# Mutating a helical minibinder against ribosomal protein S8

The starting design is a 64-residue minibinder with two helices joined by an acidic loop. Both helices lie against the target, 30S ribosomal protein S8 from a Candidatus Aenigmatarchaeota archaeon.

Target sequence: MSRDTLGEGLTKIRNAENAGHKKCVVKGSKLLKAVLEVMQRYGYVGDLKVIESVPKLIEVELLGKINYCKAIKPRFSVGKNEFVKYEKRFLPGSDIGILIVSTSKGIMSHHEAKKLGIGGKLLAYVY

Starting binder: DRELLEMIIREYRLVFRLVSEYIDVVEGSDDDDDDDEERKEYLRRRIEQTAYILYRLLKKLAAQ

Structure prediction before any mutation:
């Protein structure tokens, strides 16, 4: 049974980006795919191709835009007014990178969660 | 503060590696090789991006 598909996937993506690879194949999960879709929306990764195999795989196009990414452990619960604390902890600056958050309205960036006035649980960061 | 220093060290090491690779490509390239020009452009962009992040981290450290 997979223990941490999100953390393992992001580590593999980070390592492949640093090696200059153009693509990376990771184990698929609903959570990891949702996180990658947020990253794609912000330009950190390119196309995502789901490979329906056993186990399910996701092929991720790498753009050379990721300096660092990591799953956040533990998944801190964050109120709507507490995002600045974690921005300062995990990101190089308030205008660089994103926190990826699981909210009642779905998985989104901390910018989107702040705009909606909601909190959630921190999943990952990228910059 | 330890986390900030770790971030700085990571970005510094990445810039150094990217610059080293860029120099290797420049020293080995032919003047009309399109693949080498694409790789140089990729590396230059990565270097500029990483250097900017490093600069921002150093400003953060200086601001305490």
């Amino acid at each position: 049974m997979s223990r941490d598909t999100l953390g393992e996937g992001l580590t593999k993506i980070r390592n492949a980006e640093n090696a200059g690879h153009k693509k990376c194949v990771v184990k698929g999960s609903k959570l990891l795919k949702a996180v990658l879709e947020v990253m794609q929306r912000y330009g950190y990764v390119g196309d995502l191709k789901v490979i329906e195999s056993v186990p399910k795989l996701i092929e991720v196009e790498l753009l050379g835009k990721i300096n660092y990414c990591k799953a956040i452990k533990p998944r801190f619960s964050v109120g709507k007014n507490e995002f600045v604390k974690y921005e300062k902890r995990f990101l190089p600056g308030s205008d660089i990178g994103i926190l990826i958050v699981s909210t009642s309205k779905g998985i989104m960036s901390h910018h989107e969660a702040k705009k909606l006035g909601i909190g959630g649980k921190l999943l990952a960061y990228v910059y | 503060d330890r986390e900030l220093l770790e971030m700085i060290i990571r970005e510094y090491r990445l810039v150094f590696r990217l610059v080293s690779e860029y120099i290797d490509v420049v020293e080995g390239s032919d003047d009309d090789d399109d693949d080498d020009e694409e790789r140089k452009e990729y590396l230059r962009r990565r270097i500029e991006q990483t250097a900017y992040i490093l600069y921002r981290l150093l400003k953060k450290l200086a601001a305490q």

The binder's M7, I53 and L57 gather around target P92, while its E11, Q49 and T50 hydrogen-bond to target N67. Binder R45 and R46 reach backbone atoms around target G64, and K60 reaches those of target K88 and L91.

All structures and binding effects here are computed estimates, and confirming them would take experiments. Each mutant is built on, and compared with, the best design so far, which I call the baseline.

## M7Q+R17N+I53Y

Provided M7Q+R17N+I53Y is present, the binder's predicted hold on the target loosens drastically. The model cannot place this mutant reliably, so only the old contacts offer clues. Binder M7 and I53 both rest against target P92 and Y127, and R17 bonds to the backbone of target N18. A polar glutamine and a bulky tyrosine could spoil that nonpolar patch, but no mutation can be blamed individually.

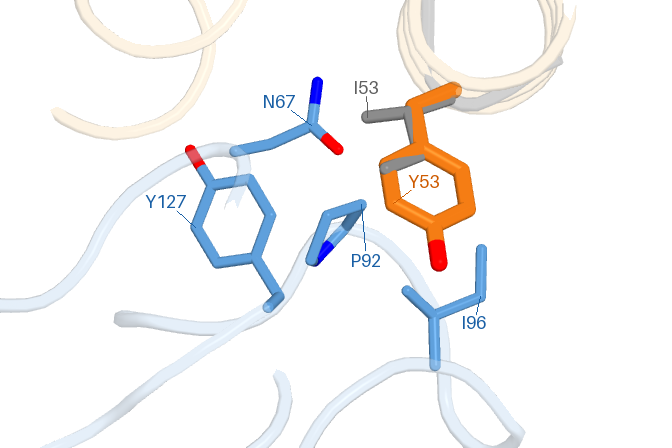
I53Y near target N67, P92, I96 and Y127, with the old side chain gray, the new one orange and target residues blue. Dashes in these pictures mark polar contacts in a single prediction; some don't hold up in repeat predictions, and the text doesn't count them.

## E11K+E38Q+Y42L

After E11K+E38Q+Y42L, the binder is expected to bind far more loosely, again with no trustworthy placement. In the baseline, binder E11 hydrogen-bonds to target N67, E38 grazes target K22, and Y42 leans on target G64. Swapping a hydrogen-bond acceptor for a positively charged donor at position 11 is a plausible cause, though it is not tested alone.

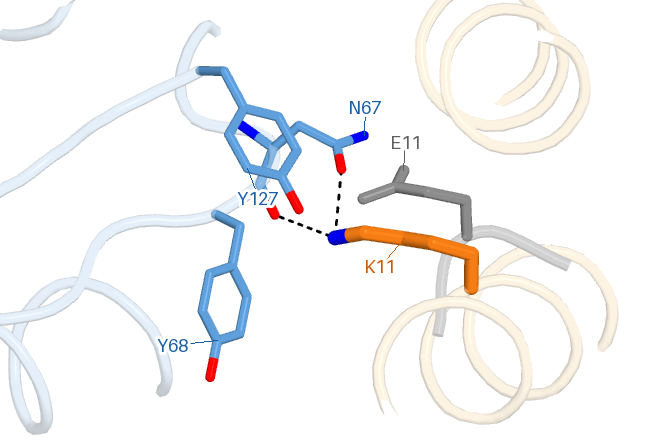
E11K beside target N67, Y68 and Y127.

## R45I

For R45I, the predicted result is a loss relative to the baseline. Binder R45 sits near the like charge of target K65, but it also bonds to the backbone of target L63 and G64. Isoleucine cannot make those bonds and only brushes K65.

Binder R46 also loses its bond to target G64, and Q49 its bond to target K65. New contacts from binder Y42 to target E17 and G20 apparently do not compensate.

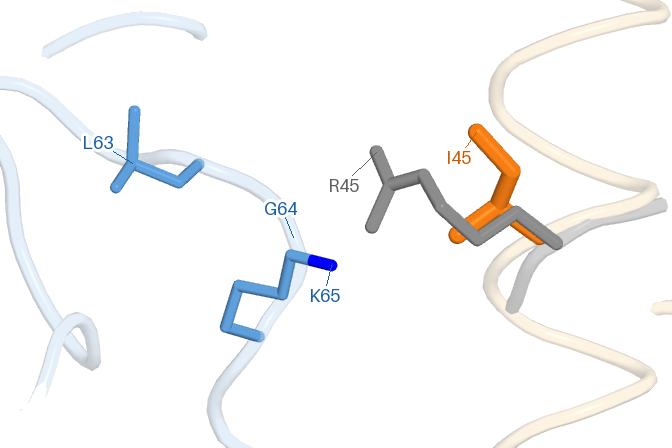
R45I beside target L63, G64 and K65.

## R46Y

With R46Y, the modelled grip weakens. The arginine bridges the backbones of target E17 and G64, whereas tyrosine lies against target N18 and bonds to the backbone of I66. Binder R45 is no longer close to the charge of target K65, yet the design still suffers. A single hydroxyl is probably a poor substitute for a guanidinium group that can reach several carbonyls.

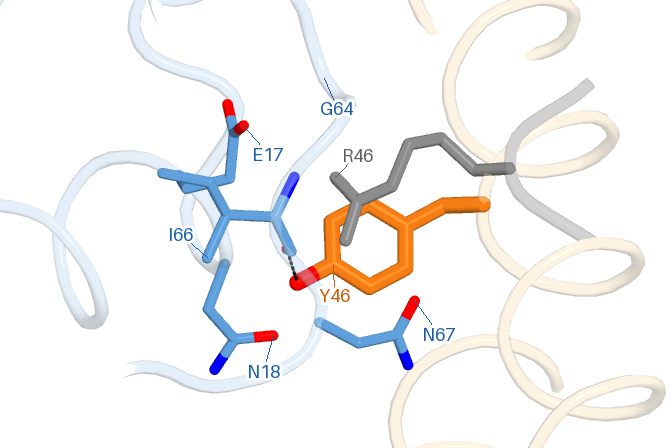
R46Y among target E17, N18, G64, I66 and N67.

## Q49R

After Q49R, the binder is predicted to bind more tightly. The glutamine bonds to target N67 and to the backbone of G64 and K65. Arginine gives up the G64 bond, keeps the others and lays its longer side chain against N67. The like-charge encounter between binder R45 and target K65 also disappears.

The closer fit around N67 may explain the predicted gain. Q49R becomes the baseline.

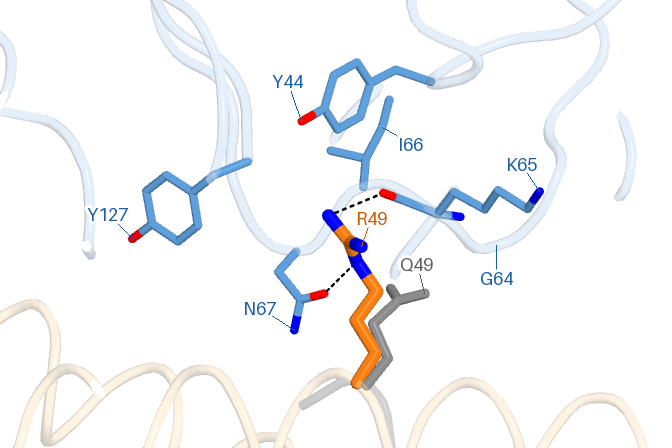
Q49R with target Y44, G64, K65, I66, N67 and Y127.

## E3D+D24S+K60R

The E3D+D24S+K60R mutant shows a predicted gain in binding. Binder R60 keeps the lysine's bonds to the backbone of target K88 and L91, and now both bonds to and rests against P92. Binder D3 still touches target R89 but lacks the glutamate's salt bridge. Position 24 stays off the interface.

Binder M7 also trades target Y127 for L91, E11 gains a bond to target Y127, and L14 meets target N67. K60R is an appealing explanation, but the credit belongs to the set. All three mutations join Q49R in the baseline.

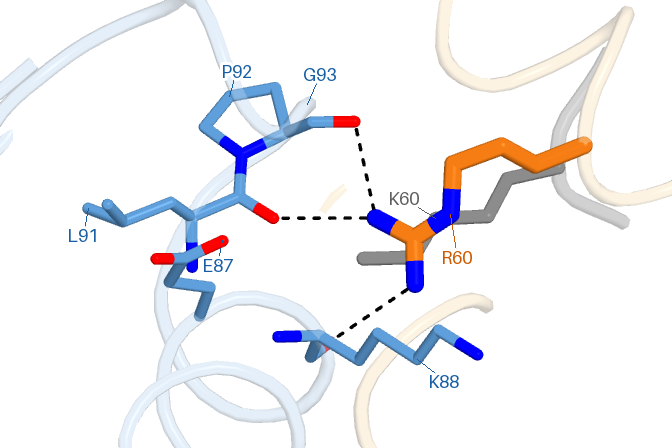
K60R near target E87, K88, L91, P92 and G93.

## D33S

With D33S, the binder's hold is expected to stay about the same. Neither residue at this loop position makes lasting contact with the target, so removing the charge seems to matter little. The baseline keeps D33.

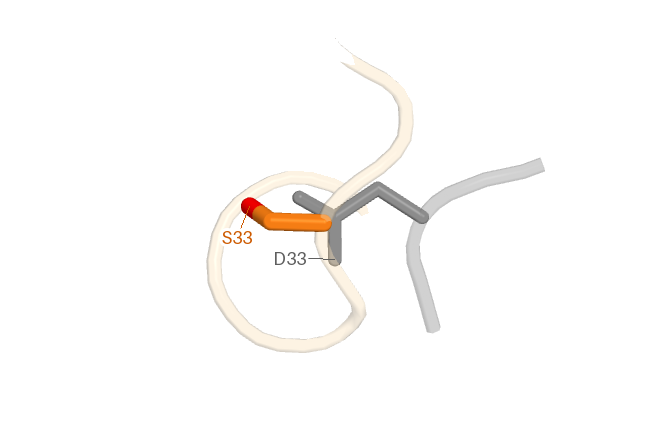
D33S, with no target residue close enough to draw.

## R17M+V19I+V26A

After R17M+V19I+V26A, the binder is predicted to bind much as before. Methionine keeps the arginine's contact with target N18 but loses the backbone hydrogen bond, and binder positions 19 and 26 do not engage the target. A salt bridge that the current baseline makes between binder E38 and target K22 also goes, suggesting that neither polar contact is essential. The baseline is unchanged.

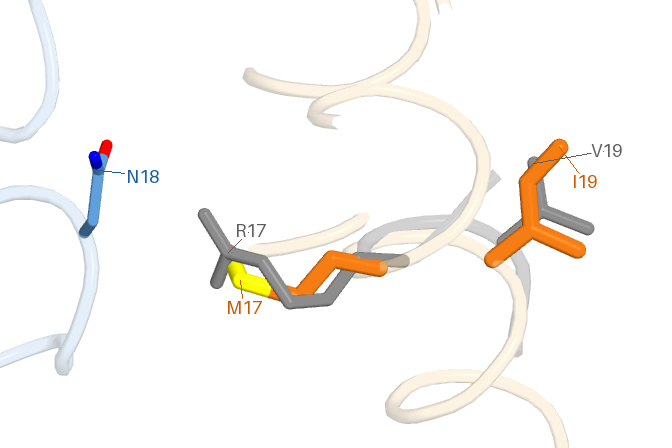
R17M and V19I, with target N18.

## R46L

For R46L, predicted binding falls below the baseline. Binder R46 now bonds to the backbones of target E17, G64 and I66, while leucine has no side-chain donor and just skims G64.

Binder R49 switches its backbone bond from target K65 to G64, L14 leaves target N67, and I53 leaves target I96. This suggests that R46 helps seat the wider interface.

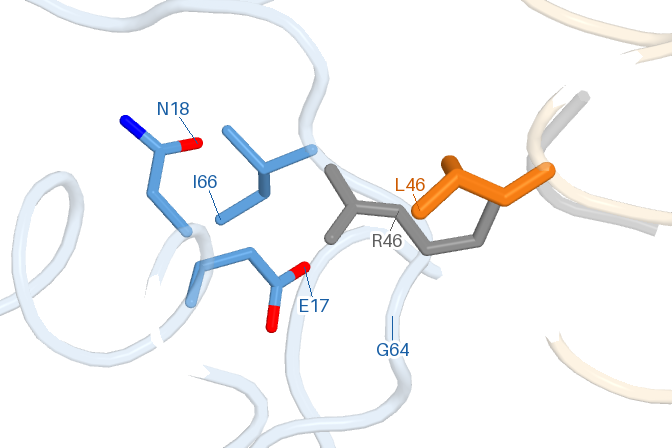
R46L among target E17, N18, G64 and I66.

## R17M

Provided R17M is the only mutation, the predicted hold is essentially unchanged. Methionine again lies against target N18 without hydrogen-bonding. This isolates the arginine's bond as apparently dispensable, but gives no reason to replace the baseline.

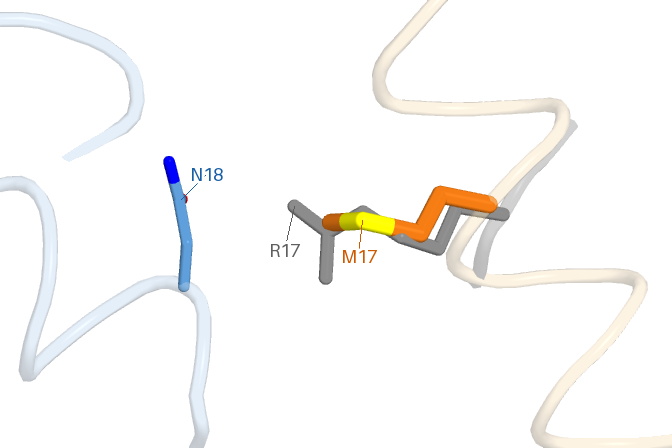
R17M beside target N18.

## R17M+D32G+Y42V

After R17M+D32G+Y42V, the binder is expected to bind about as well as the baseline, which stays. Binder M17 still touches target N18, and loop position 32 is off the interface. The short valine loses the tyrosine's contact with target G64, while binder R49 gains a bond to that residue's backbone. Either the ring contributes little or the new bond offsets its loss.

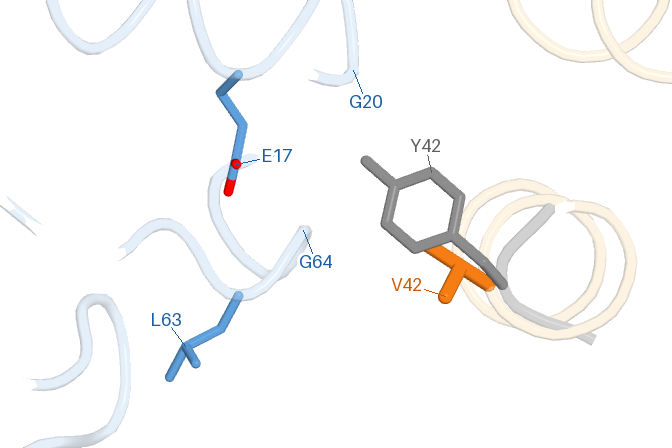
Y42V near target E17, G20, L63 and G64.

## R17M+E27V+G28N

The predicted result for R17M+E27V+G28N is parity, so none of it carries forward. Binder M17 meets target N18 as it does alone. Positions 27 and 28, at the end of the first helix, have no persistent target contacts before or after.

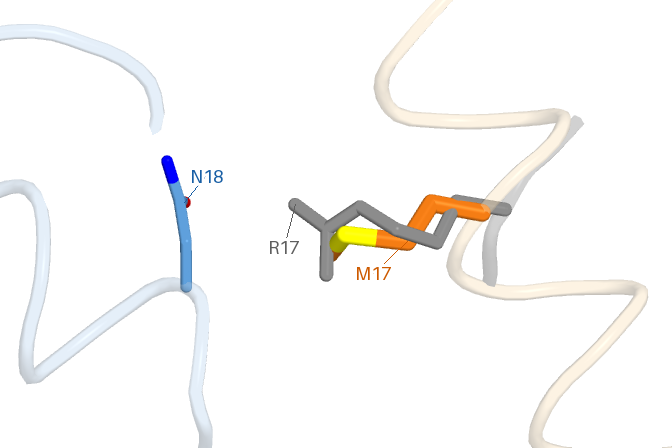
R17M next to target N18.

## R17M+D36A+Y42V

With R17M+D36A+Y42V, the modelled grip holds steady and the baseline stays. Binder M17 keeps touching target N18, position 36 is off the interface, and V42 again falls short of target G64. This time binder R49 gains no bond, which strengthens the inference that the tyrosine ring contributes little.

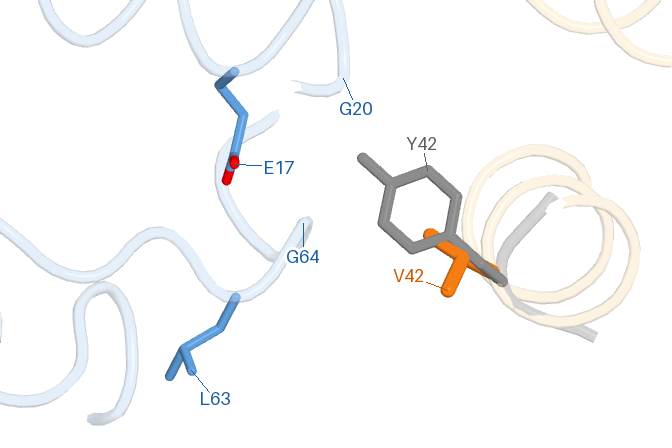
Y42V with target E17, G20, L63 and G64.

## E27V

After E27V alone, computed binding is about the same as before. Neither glutamate nor valine engages the target, consistent with the earlier combination containing this mutation. The baseline keeps E27.

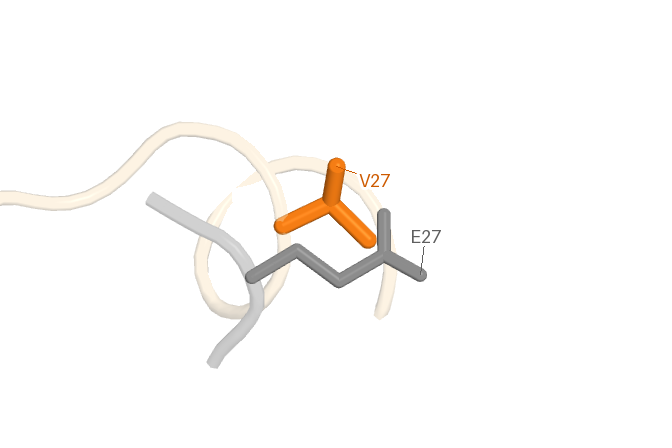
E27V, with no target residue within drawing range.

## R46Y on the updated baseline

Here R46Y gives a predicted loss, as it does in the starting design. Tyrosine bonds to target N18 and the I66 backbone but abandons E17 and G64. As with leucine, binder L14 leaves target N67 and R49 shifts its backbone bond from target K65 to G64. Both replacements point to arginine's ability to tie separate stretches of backbone together.

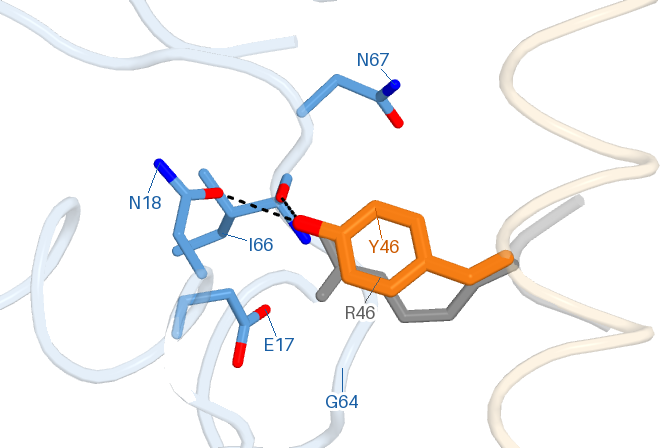
R46Y surrounded by target E17, N18, G64, I66 and N67.

## M7K+R17L+E38F

With M7K+R17L+E38F, the predicted hold loosens. Binder K7 stays against target L91 but leaves P92, instead touching F90 and bonding to the R89 backbone. Binder L17 loses target N18, and F38 cannot form the salt bridge to target K22. Binder D3 also leaves target R89, and E11 loses its bond to target Y127.

Since the polar bonds from positions 17 and 38 appear expendable, I suspect the charge introduced at position 7, but this mutant does not isolate it.

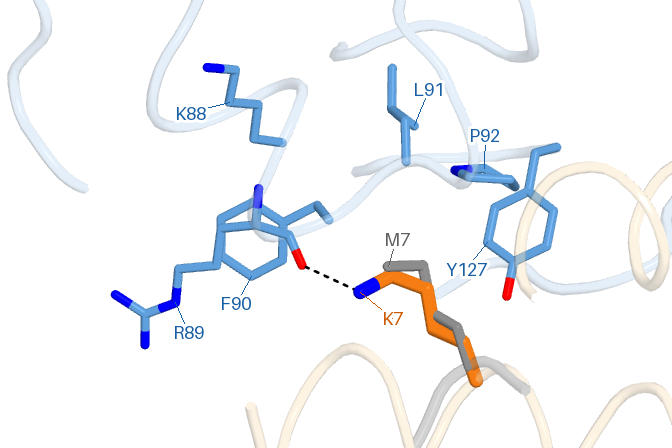
M7K beside target K88, R89, F90, L91, P92 and Y127.

## What this target wants from a binder

The best design overall is E3D+D24S+Q49R+K60R, with a confidently modelled interface and tighter predicted binding than the start.

Final binder: DRDLLEMIIREYRLVFRLVSEYISVVEGSDDDDDDDEERKEYLRRRIERTAYILYRLLKRLAAQ

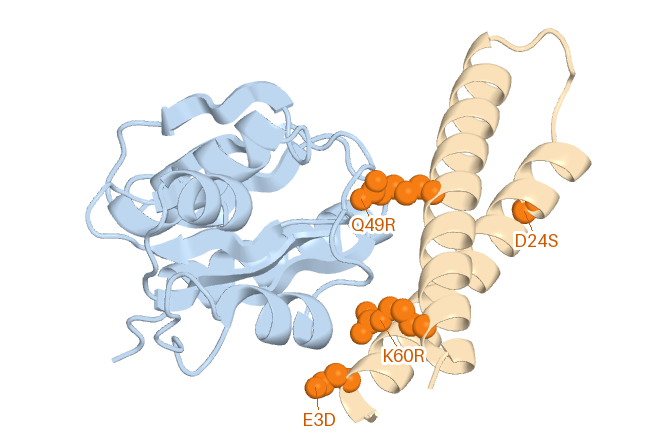
The final complex, with the target pale blue, the binder pale orange and side chains that differ from the start as orange spheres.

The predictions favor long hydrogen-bond donors facing the target's exposed backbone. The clearest cases are binder R46, spanning target E17, G64 and I66, and R49, engaging target K65 and N67. Binder R60 plays a similar role around target P92, though its benefit is seen only in combination. Arginine also fares better than isoleucine at position 45, even without a lasting contact in the final model.

The favored design keeps nonpolar M7, I53 and L57 around target P92, and polar R10, E11 and T50 around target N67 and Y127. Binder R56 adds a salt bridge to target D95. These assignments rest on contacts and combined mutations, so they are less certain.

The predictions argue against leucine or tyrosine at binder position 46 and, more tentatively, against polar or charged residues at 7, lysine at 11 and tyrosine at 53. Methionine at 17, valine at 42 and the tested changes in and around the loop are tolerated, but bring no predicted gain.